The surface this binder covered was mostly helical: a patch of aromatic and aliphatic side chains with charged residues around its rim. It belonged to a low molecular weight protein arginine phosphatase from a Vallitaleaceae bacterium, and our partner for it was an 81-residue minibinder. Every structure and outcome I'll describe was computed, and none was measured.

The target sequence: MKKIIFVCTGNTCRSPMAEKLGQMMAQEKKLKVLILSRGLSVSIEESAHERAIFAMKTYGLDLLTHRSTQFKNSDCSGKPLILAMTFQHKKALQKRYPEMNDNIFTLKEYAGESGDVSDPFGRSQAVYDQCAQEMSALLVKIFDKLQEELV

The starting binder: GSPSLADAAAVRARLAARTEEQKLELLASYAKDMRRIRGGKKYRMKLSDFKELREILMNRGVDLTGISAEALYERLKDEVQ

This is the structural model for those sequences.
């Protein structure tokens, strides 16, 4: 089964939203993929940020049960597709897990674009909603690509 | 292909089409989640929380101009506690 892992720093804002949006799209397209999210700096297990929860609620998606999870070497098992929110995240993953270099992309890069998904932390609900909309548009492109591979 | 479920315009249009009863149900659902996030049974929902939720939903296209935050609080406070 194909595995996809979204990565940001704390796994409370961007990557949990990407996980839920991706799960919705995989279900919609009937794709057999396992979708997870992780953080690069998770010291304790936390819930998703309230504003991420409310952003996902607009899509009918429930982020209330999310628990932040540190990215670990065991997550590399099976050579998943790793989609980092920023170039800095990508470079950190490549440095720590050099064997995964060919499997690590930024979200925008994999969608055929350039740039980073900006950090909404500390910003308004509108900024979280805009972040969710941006990731949703990128994920549409990504899952169209993945659907063609699996047909 | 099919329009994405995450299409921002489609989401906004669905929110804008809601009846008054659907708007109250939606706000109550957000209030219950806010309470759960902020402390569950230990968190008492306040008027300021309903002001915040009203603003959030209005910014997403839910027309609440005919219902004050005070009215929302009074109508929903017992249900969401």
């Amino acid at each position: 089964m194909k595995k996809i892992i979204f990565v940001c720093t704390g796994n409370t804002c961007r990557s949990p939203m990407a996980e839920k949006l991706g799960q919705m799209m995989a279900q919609e397209k009937k794709l057999k993929v396992l979708i997870l999210s992780r953080g690069l700096s998770v010291s304790i297990e936390e819930s998703a940020h309230e504003r991420a929860i409310f952003a996902m609620k607009t899509y009918g998606l429930d982020l209330l049960t999310h628990r932040s999870t540190q990215f670990k070497n065991s997550d590399c098992s099976g050579k998943p597709l790793i989609l980092a929110m920023t170039f800095q995240h990508k470079k950190a993953l490549q440095k720590r897990y050099p064997e995964m270099n060919d499997n690590i992309f930024t979200l925008k890069e994999y969608a055929g674009e350039s740039g980073d998904v900006s950090d909404p932390f500390g910003r308004s609900q509108a900024v979280y909603d805009q972040c969710a909309q941006e990731m949703s548009a990128l994920l549409v492109k990504i899952f169209d690509k993945l659907q063609e591979e699996l047909v | 292909g099919s329009p994405s479920l995450a299409d921002a315009a489609a989401v906004r249009a669905r929110l804008a089409a809601r009846t008054e009863e659907q708007k109250l149900e939606l706000l109550a659902s957000y209030a219950k989640d806010m309470r759960r996030i902020r402390g569950g049974k230990k968190y008492r929902m306040k008027l300021s929380d309903f002001k915040e939720l009203r603003e959030i939903l209005m910014n997403r296209g839910v027309d609440l101009t005919g219902i004050s935050a005070e009215a929302l609080y009074e109508r929903l406070k017992d249900e969401v506690q």

Each design was made from the best one so far, which I'll call the reference, and was compared with it.

We began with A8V and L15P in the binder's first helix, where A8 rested on target Q133 and L15 grazed target T58. Predicted binding went down. The binder shifted, leaving V8 brushing target M24 and E28 and P15 without a lasting contact. Proline interrupts a helix's hydrogen bonding, which may have contributed.

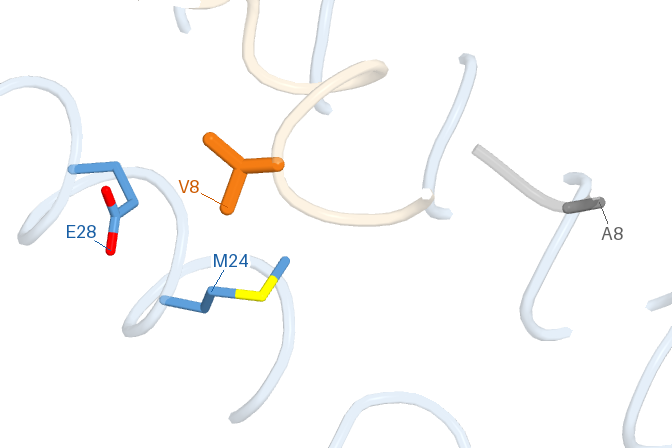
A8V near target M24 and E28, with the old binder overlaid on the new pose, the old side chain gray, the new one orange and target residues blue. These views use one predicted model apiece and draw its polar contacts as dashes; some don't hold up in repeat predictions, and the text doesn't count them.

Next came Y30F and I56M. In the second helix, Y30 lay against target F54 and K57 and hydrogen-bonded to T58; in the third, I56 touched target Q125. In the prediction, the pair appeared to boost binding greatly. F30 gave up the hydrogen bond but kept its packing, while M56 reached target F54 as well as Q125. A more nonpolar enclosure for that ring was a plausible reason. Both changes entered the reference.

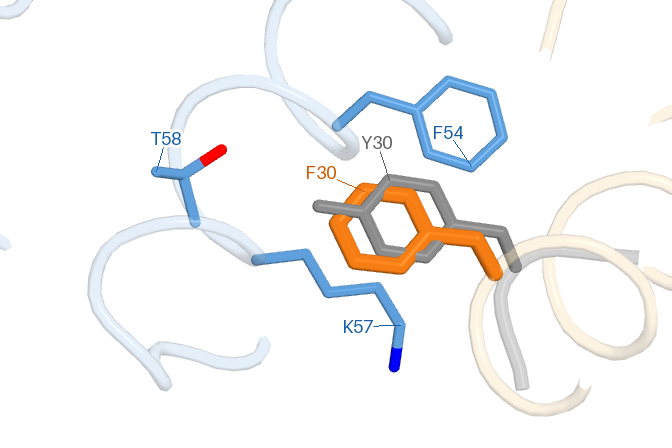
Y30F with target F54, K57 and T58.

Then we had V11I and I37S. V11 sat on target T58 and Y59, and I37 nestled among target E50, I53, F54 and L64. This variant was predicted to bind far less strongly. Binder I11 touched only Y59, and S37 only E50, with which it formed a hydrogen bond. That bond was probably poor compensation for the lost hydrophobic packing.

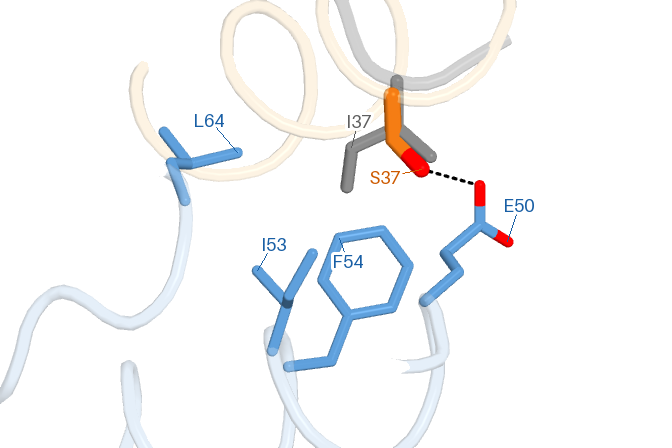
I37S among target E50, I53, F54 and L64.

A6W and D33W brought in two tryptophans. A6, in the opening loop, touched target Y59 and bonded through its backbone to S136, while D33 formed a salt bridge with target K57. These changes were expected to lower affinity sharply. Both rings found plenty to touch, W6 around target M24 and M25 and W33 around I53 and L64. But the salt bridge, the S136 bond and the loop's bonds to target E28 disappeared, and apparently the added bulk could not replace them.

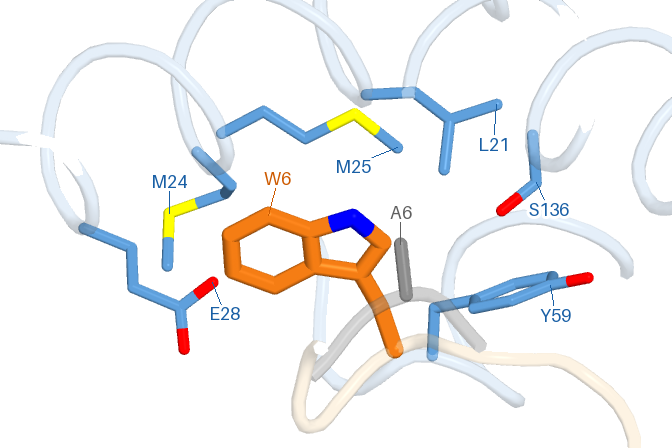
A6W with target L21, M24, M25, E28, Y59 and S136.

Now take R60N and G66A. R60, in the third helix, hydrogen-bonded to target T58 and the F54 backbone and formed a salt bridge with D129; G66, in a loop, had no regular partner. The likely effect, as modelled, was stronger binding. N60 still lay on T58 and now hydrogen-bonded to D129, and binder F30 gained contact with T58. A66 stayed off the target. The contacts did not clearly explain the gain, but both changes were carried forward.

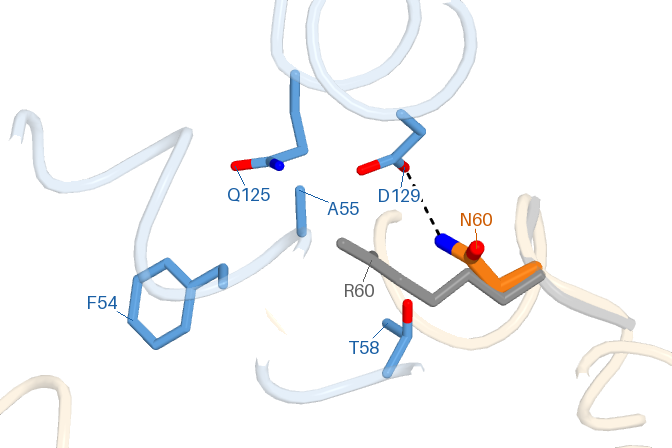
R60N with target F54, T58, Q125 and D129.

The following design combined L15I, where the leucine just skimmed target T58, with R38E, where the arginine formed a salt bridge with target E50. Predicted binding fell steeply against the reference. No reliable placement of the binder emerged, so I had no new contacts to read. Putting a negative charge opposite E50 was the obvious suspect.

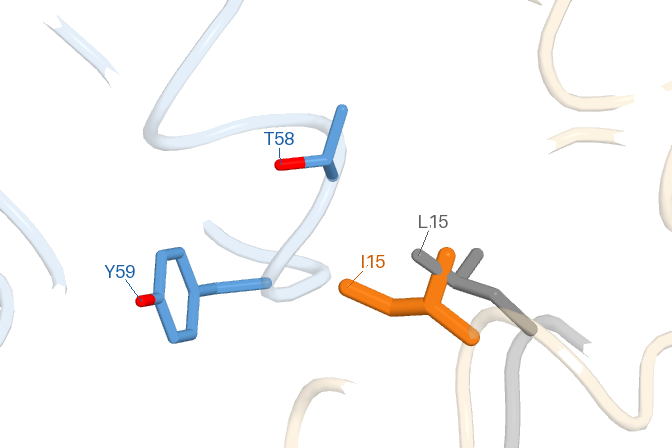
L15I near target T58 and Y59.

With L5Y and R36Y we changed a leucine that lay on target M24, its backbone bonded to E28, and an arginine that leaned on target L64. The pair appeared neutral for predicted binding, and the reference stayed. The tyrosines reproduced those contacts, suggesting that a ring could stand in for the leucine or for the arginine's hydrocarbon stem.

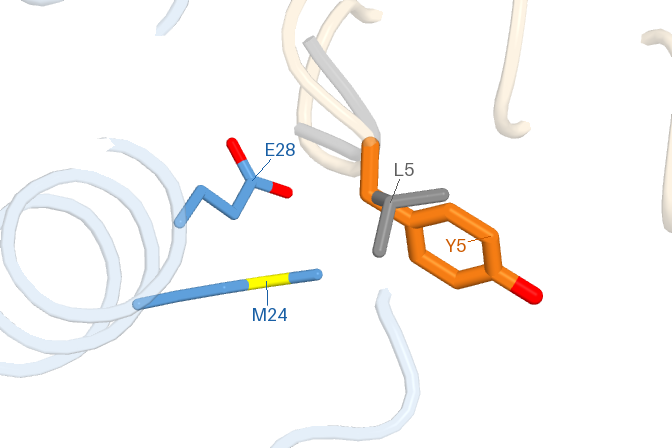
L5Y with target M24 and E28.

L5K and M34Y altered that same leucine on target M24, along with a methionine resting on target F54. The variant probably bound much less strongly, according to the prediction. K5 stayed with target E28 but left M24, while Y34 still touched F54. Lysine may have been a poor partner for the methionine, or the stiffer tyrosine may have fitted badly.

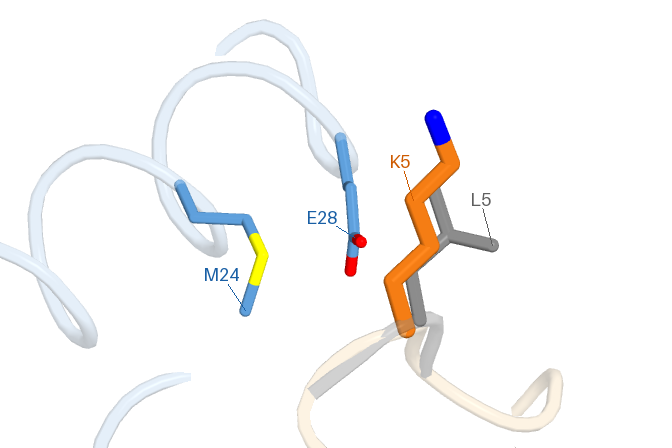
L5K with target M24 and E28.

S29V and I37E both fell in the second helix, where S29 hydrogen-bonded to target K57 and I37 covered the patch around target I53, F54 and L64. Together they were expected to lower affinity greatly. The complex could not be modelled with confidence. Valine lacks serine's hydroxyl, and glutamate would have brought charge into an oily patch beside target E50, so either could have been responsible.

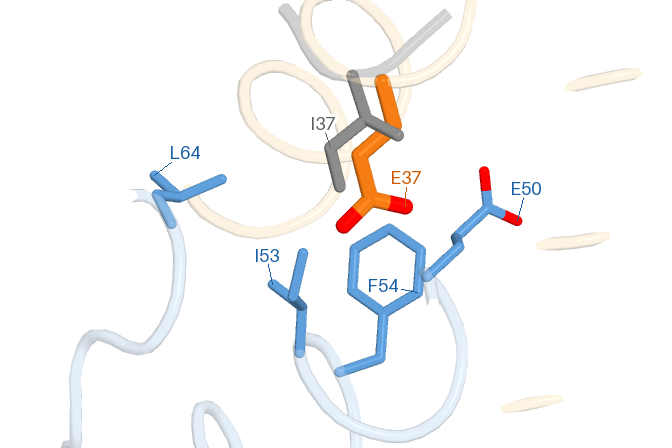
I37E near target E50, I53, F54 and L64, with the variant overlaid on the earlier design's pose.

Then came L5R, again replacing the leucine on target M24, and E21A, at a second-helix position with no consistent target contact. The predicted effect was weaker binding. R5 touched only target E28, A21 remained unengaged, and binder R36 lost target L64. As with lysine, a positive side chain near E28 did not seem to make up for leaving M24.

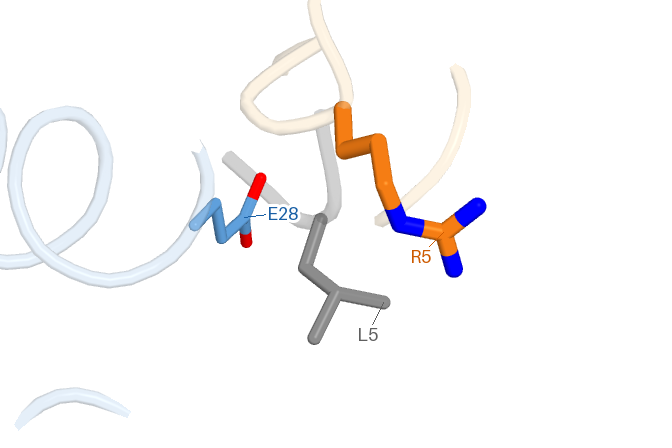
L5R beside target E28, with the old binder overlaid on the new pose.

We turn to F30W and N60G. F30 was lodged against target F54, K57 and T58, and N60 touched T58 and bonded to D129. Computed binding dropped a long way. W30 kept the same neighbours, but G60 no longer held the target, and binder S29 lost its bond to K57. The larger ring may have crowded the site, and glycine may also have loosened the third helix.

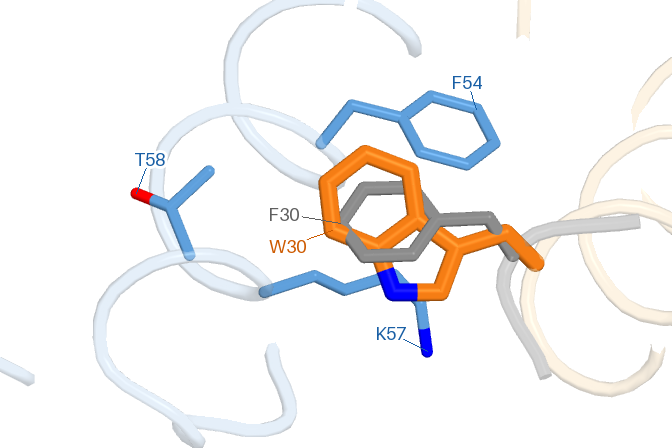
F30W against target F54, K57 and T58.

S29T and D33Y changed the binder's polar partners for target K57, a hydrogen bond from the serine and a salt bridge from the aspartate. The pair appeared to compromise predicted binding severely. The binder moved, T29 lost touch with the target, and Y33 lay across target I53, K57 and L64. Packing against the lysine was apparently no substitute for pairing with its charge.

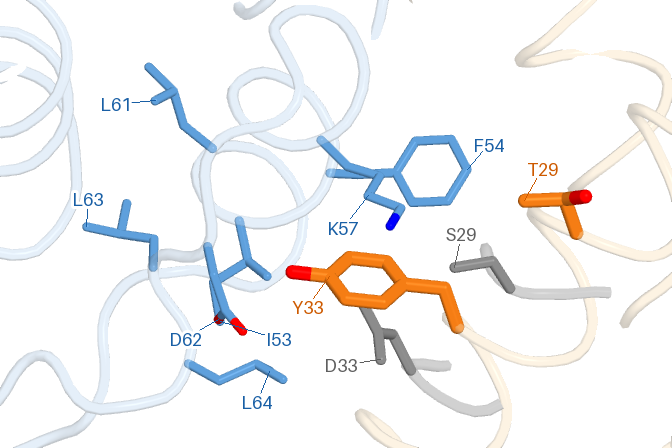
D33Y and S29T with target I53, F54, K57 and L64.

L5A and F30N replaced the leucine on target M24 and the phenylalanine on target F54, K57 and T58. This variant was predicted to bind far less strongly. The binder found no convincing position. Both changes removed nonpolar surface, and I suspect the small, polar asparagine was ill suited to lying against F54.

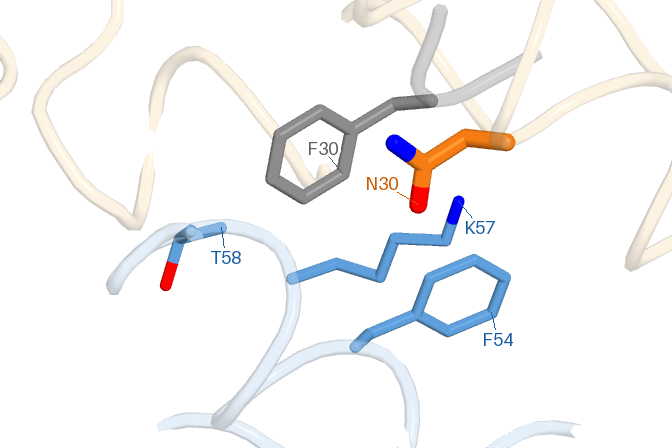
F30N near target F54, K57 and T58.

Next were V11T, where the valine touched target Y59, and D33M, at the salt bridge to target K57. They were expected to lower affinity substantially. T11 still met Y59 and M33 spread over target I53, K57 and L64, but the binder shifted and its opening loop lost its bonds to target E28. Like tryptophan and tyrosine, methionine offered K57 no countercharge, a likely common cause.

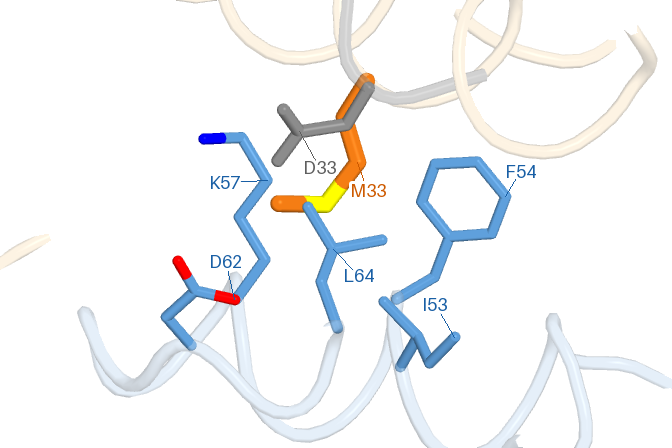
D33M with target I53, F54, K57 and L64.

M56I and N60R restored two starting residues, replacing the methionine on target F54 and Q125 and the asparagine on target T58 and D129. Modelled binding came out neither stronger nor weaker, so the reference stood. I56 touched only Q125, binder L53 picked up F54, and R60 contacted T58 and D129. This design differed from the start only by Y30F and G66A, suggesting that those two could supply most of the predicted gain.

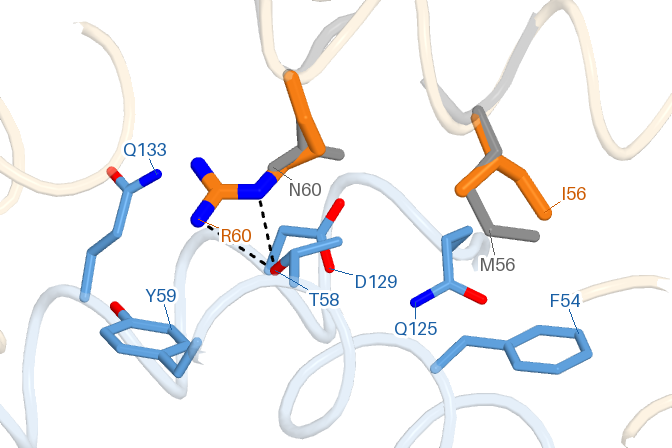
N60R and M56I with target F54, T58, Q125 and D129.

Consider S4Y and E52K. S4 hydrogen-bonded to target E28, and binder E52 sat close to the like charge of target E50. Predicted binding was flat, and neither change was kept. Y4 stretched from target M25 to V140 and F143 and bonded to D144, while K52 made no lasting contact. Both looked attractive on paper, and the contacts left the lack of gain unexplained, though binder A6 did lose target Y59.

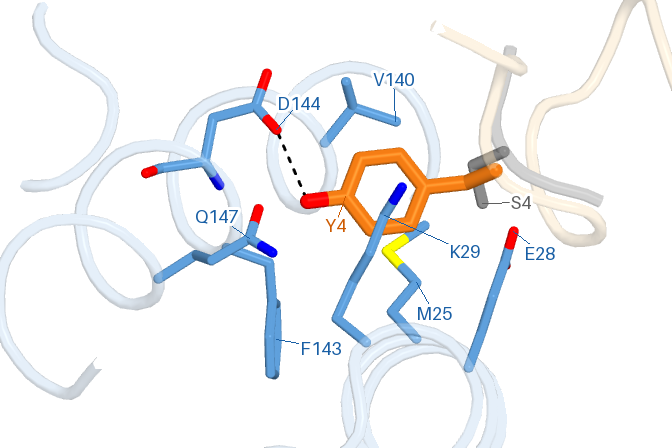
S4Y with target M25, E28, V140, F143 and D144.

S29N and F30I changed adjacent residues, the serine bonded to target K57 and the ring against target F54, K57 and T58. They appeared to compromise predicted binding badly. No trustworthy arrangement of the complex resulted. Isoleucine is hydrophobic but branched, so phenylalanine's particular shape may have mattered, as may serine's short reach.

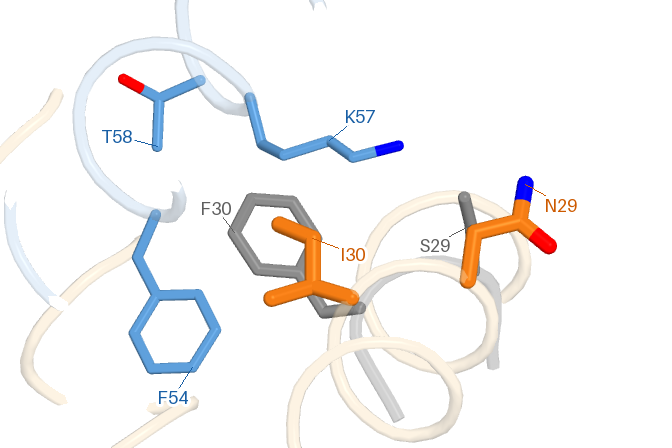
F30I and S29N near target F54, K57 and T58.

Then we had A6E and I37A. A6 lay on target Y59 with its backbone bonded to S136, and I37 sat among target E50, I53, F54 and L64. The variant probably bound much less strongly, as computed. Its placement was too uncertain to interpret. Alanine would have left that patch largely uncovered, and glutamate would have added charge beside Y59.

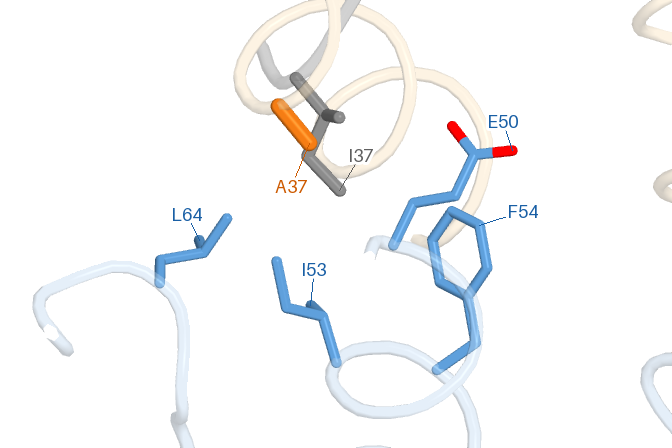
I37A near target E50, I53, F54 and L64.

V11S and N60T replaced the valine on target Y59 and the asparagine on target T58 and D129. These changes were expected to lower affinity considerably. S11 lost the target, T60 kept T58 but not D129, and the opening loop again lost its bonds to target E28. The shorter side chains may simply have failed to reach their partners.

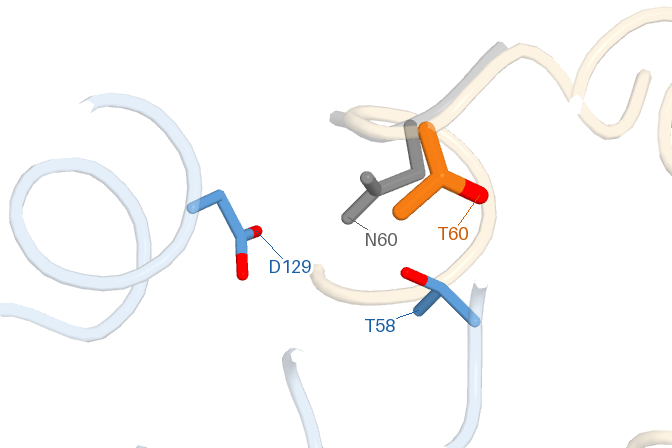
N60T with target T58 and D129.

That left the design carrying Y30F, I56M, R60N and G66A as the best overall, with a confidently modelled interface and far stronger predicted binding than the start.

Its sequence: GSPSLADAAAVRARLAARTEEQKLELLASFAKDMRRIRGGKKYRMKLSDFKELREMLMNNGVDLTAISAEALYERLKDEVQ

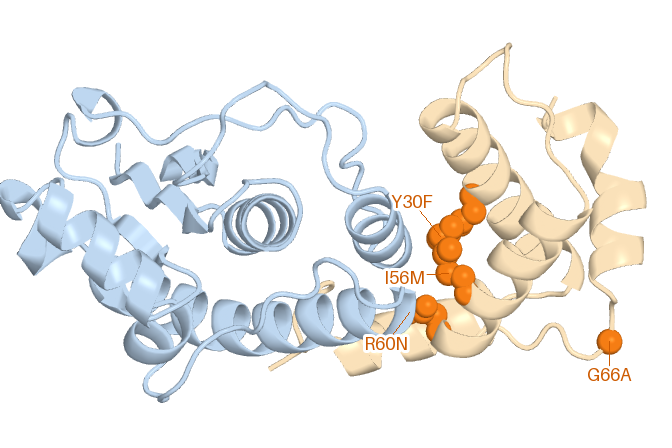
The whole final complex, with the target pale blue, the binder pale orange and side chains that differ from the start as orange spheres.

So what did this target want? Changes always came in pairs, so these readings are inferences. The predictions favored a nonpolar cover around target F54, built from binder F30, M34 and I37. Phenylalanine did best at position 30, and designs that made position 37 small or polar fared poorly. Around that core, they favored charge pairing: binder D33, supported by S29, for target K57, and binder R38 for target E50.

Farther out, the predictions favored leucine or tyrosine at binder position 5 against target M24, with the loop's bonds to E28 intact, and alanine at 6 and valine at 11 against target Y59. Binder position 60 suited asparagine or arginine, either of which reached target D129, while position 56 accepted methionine or isoleucine. What they disfavored was shrinking the hydrophobic anchors, putting charge in their place, or trading the salt bridge to target K57 for extra bulk.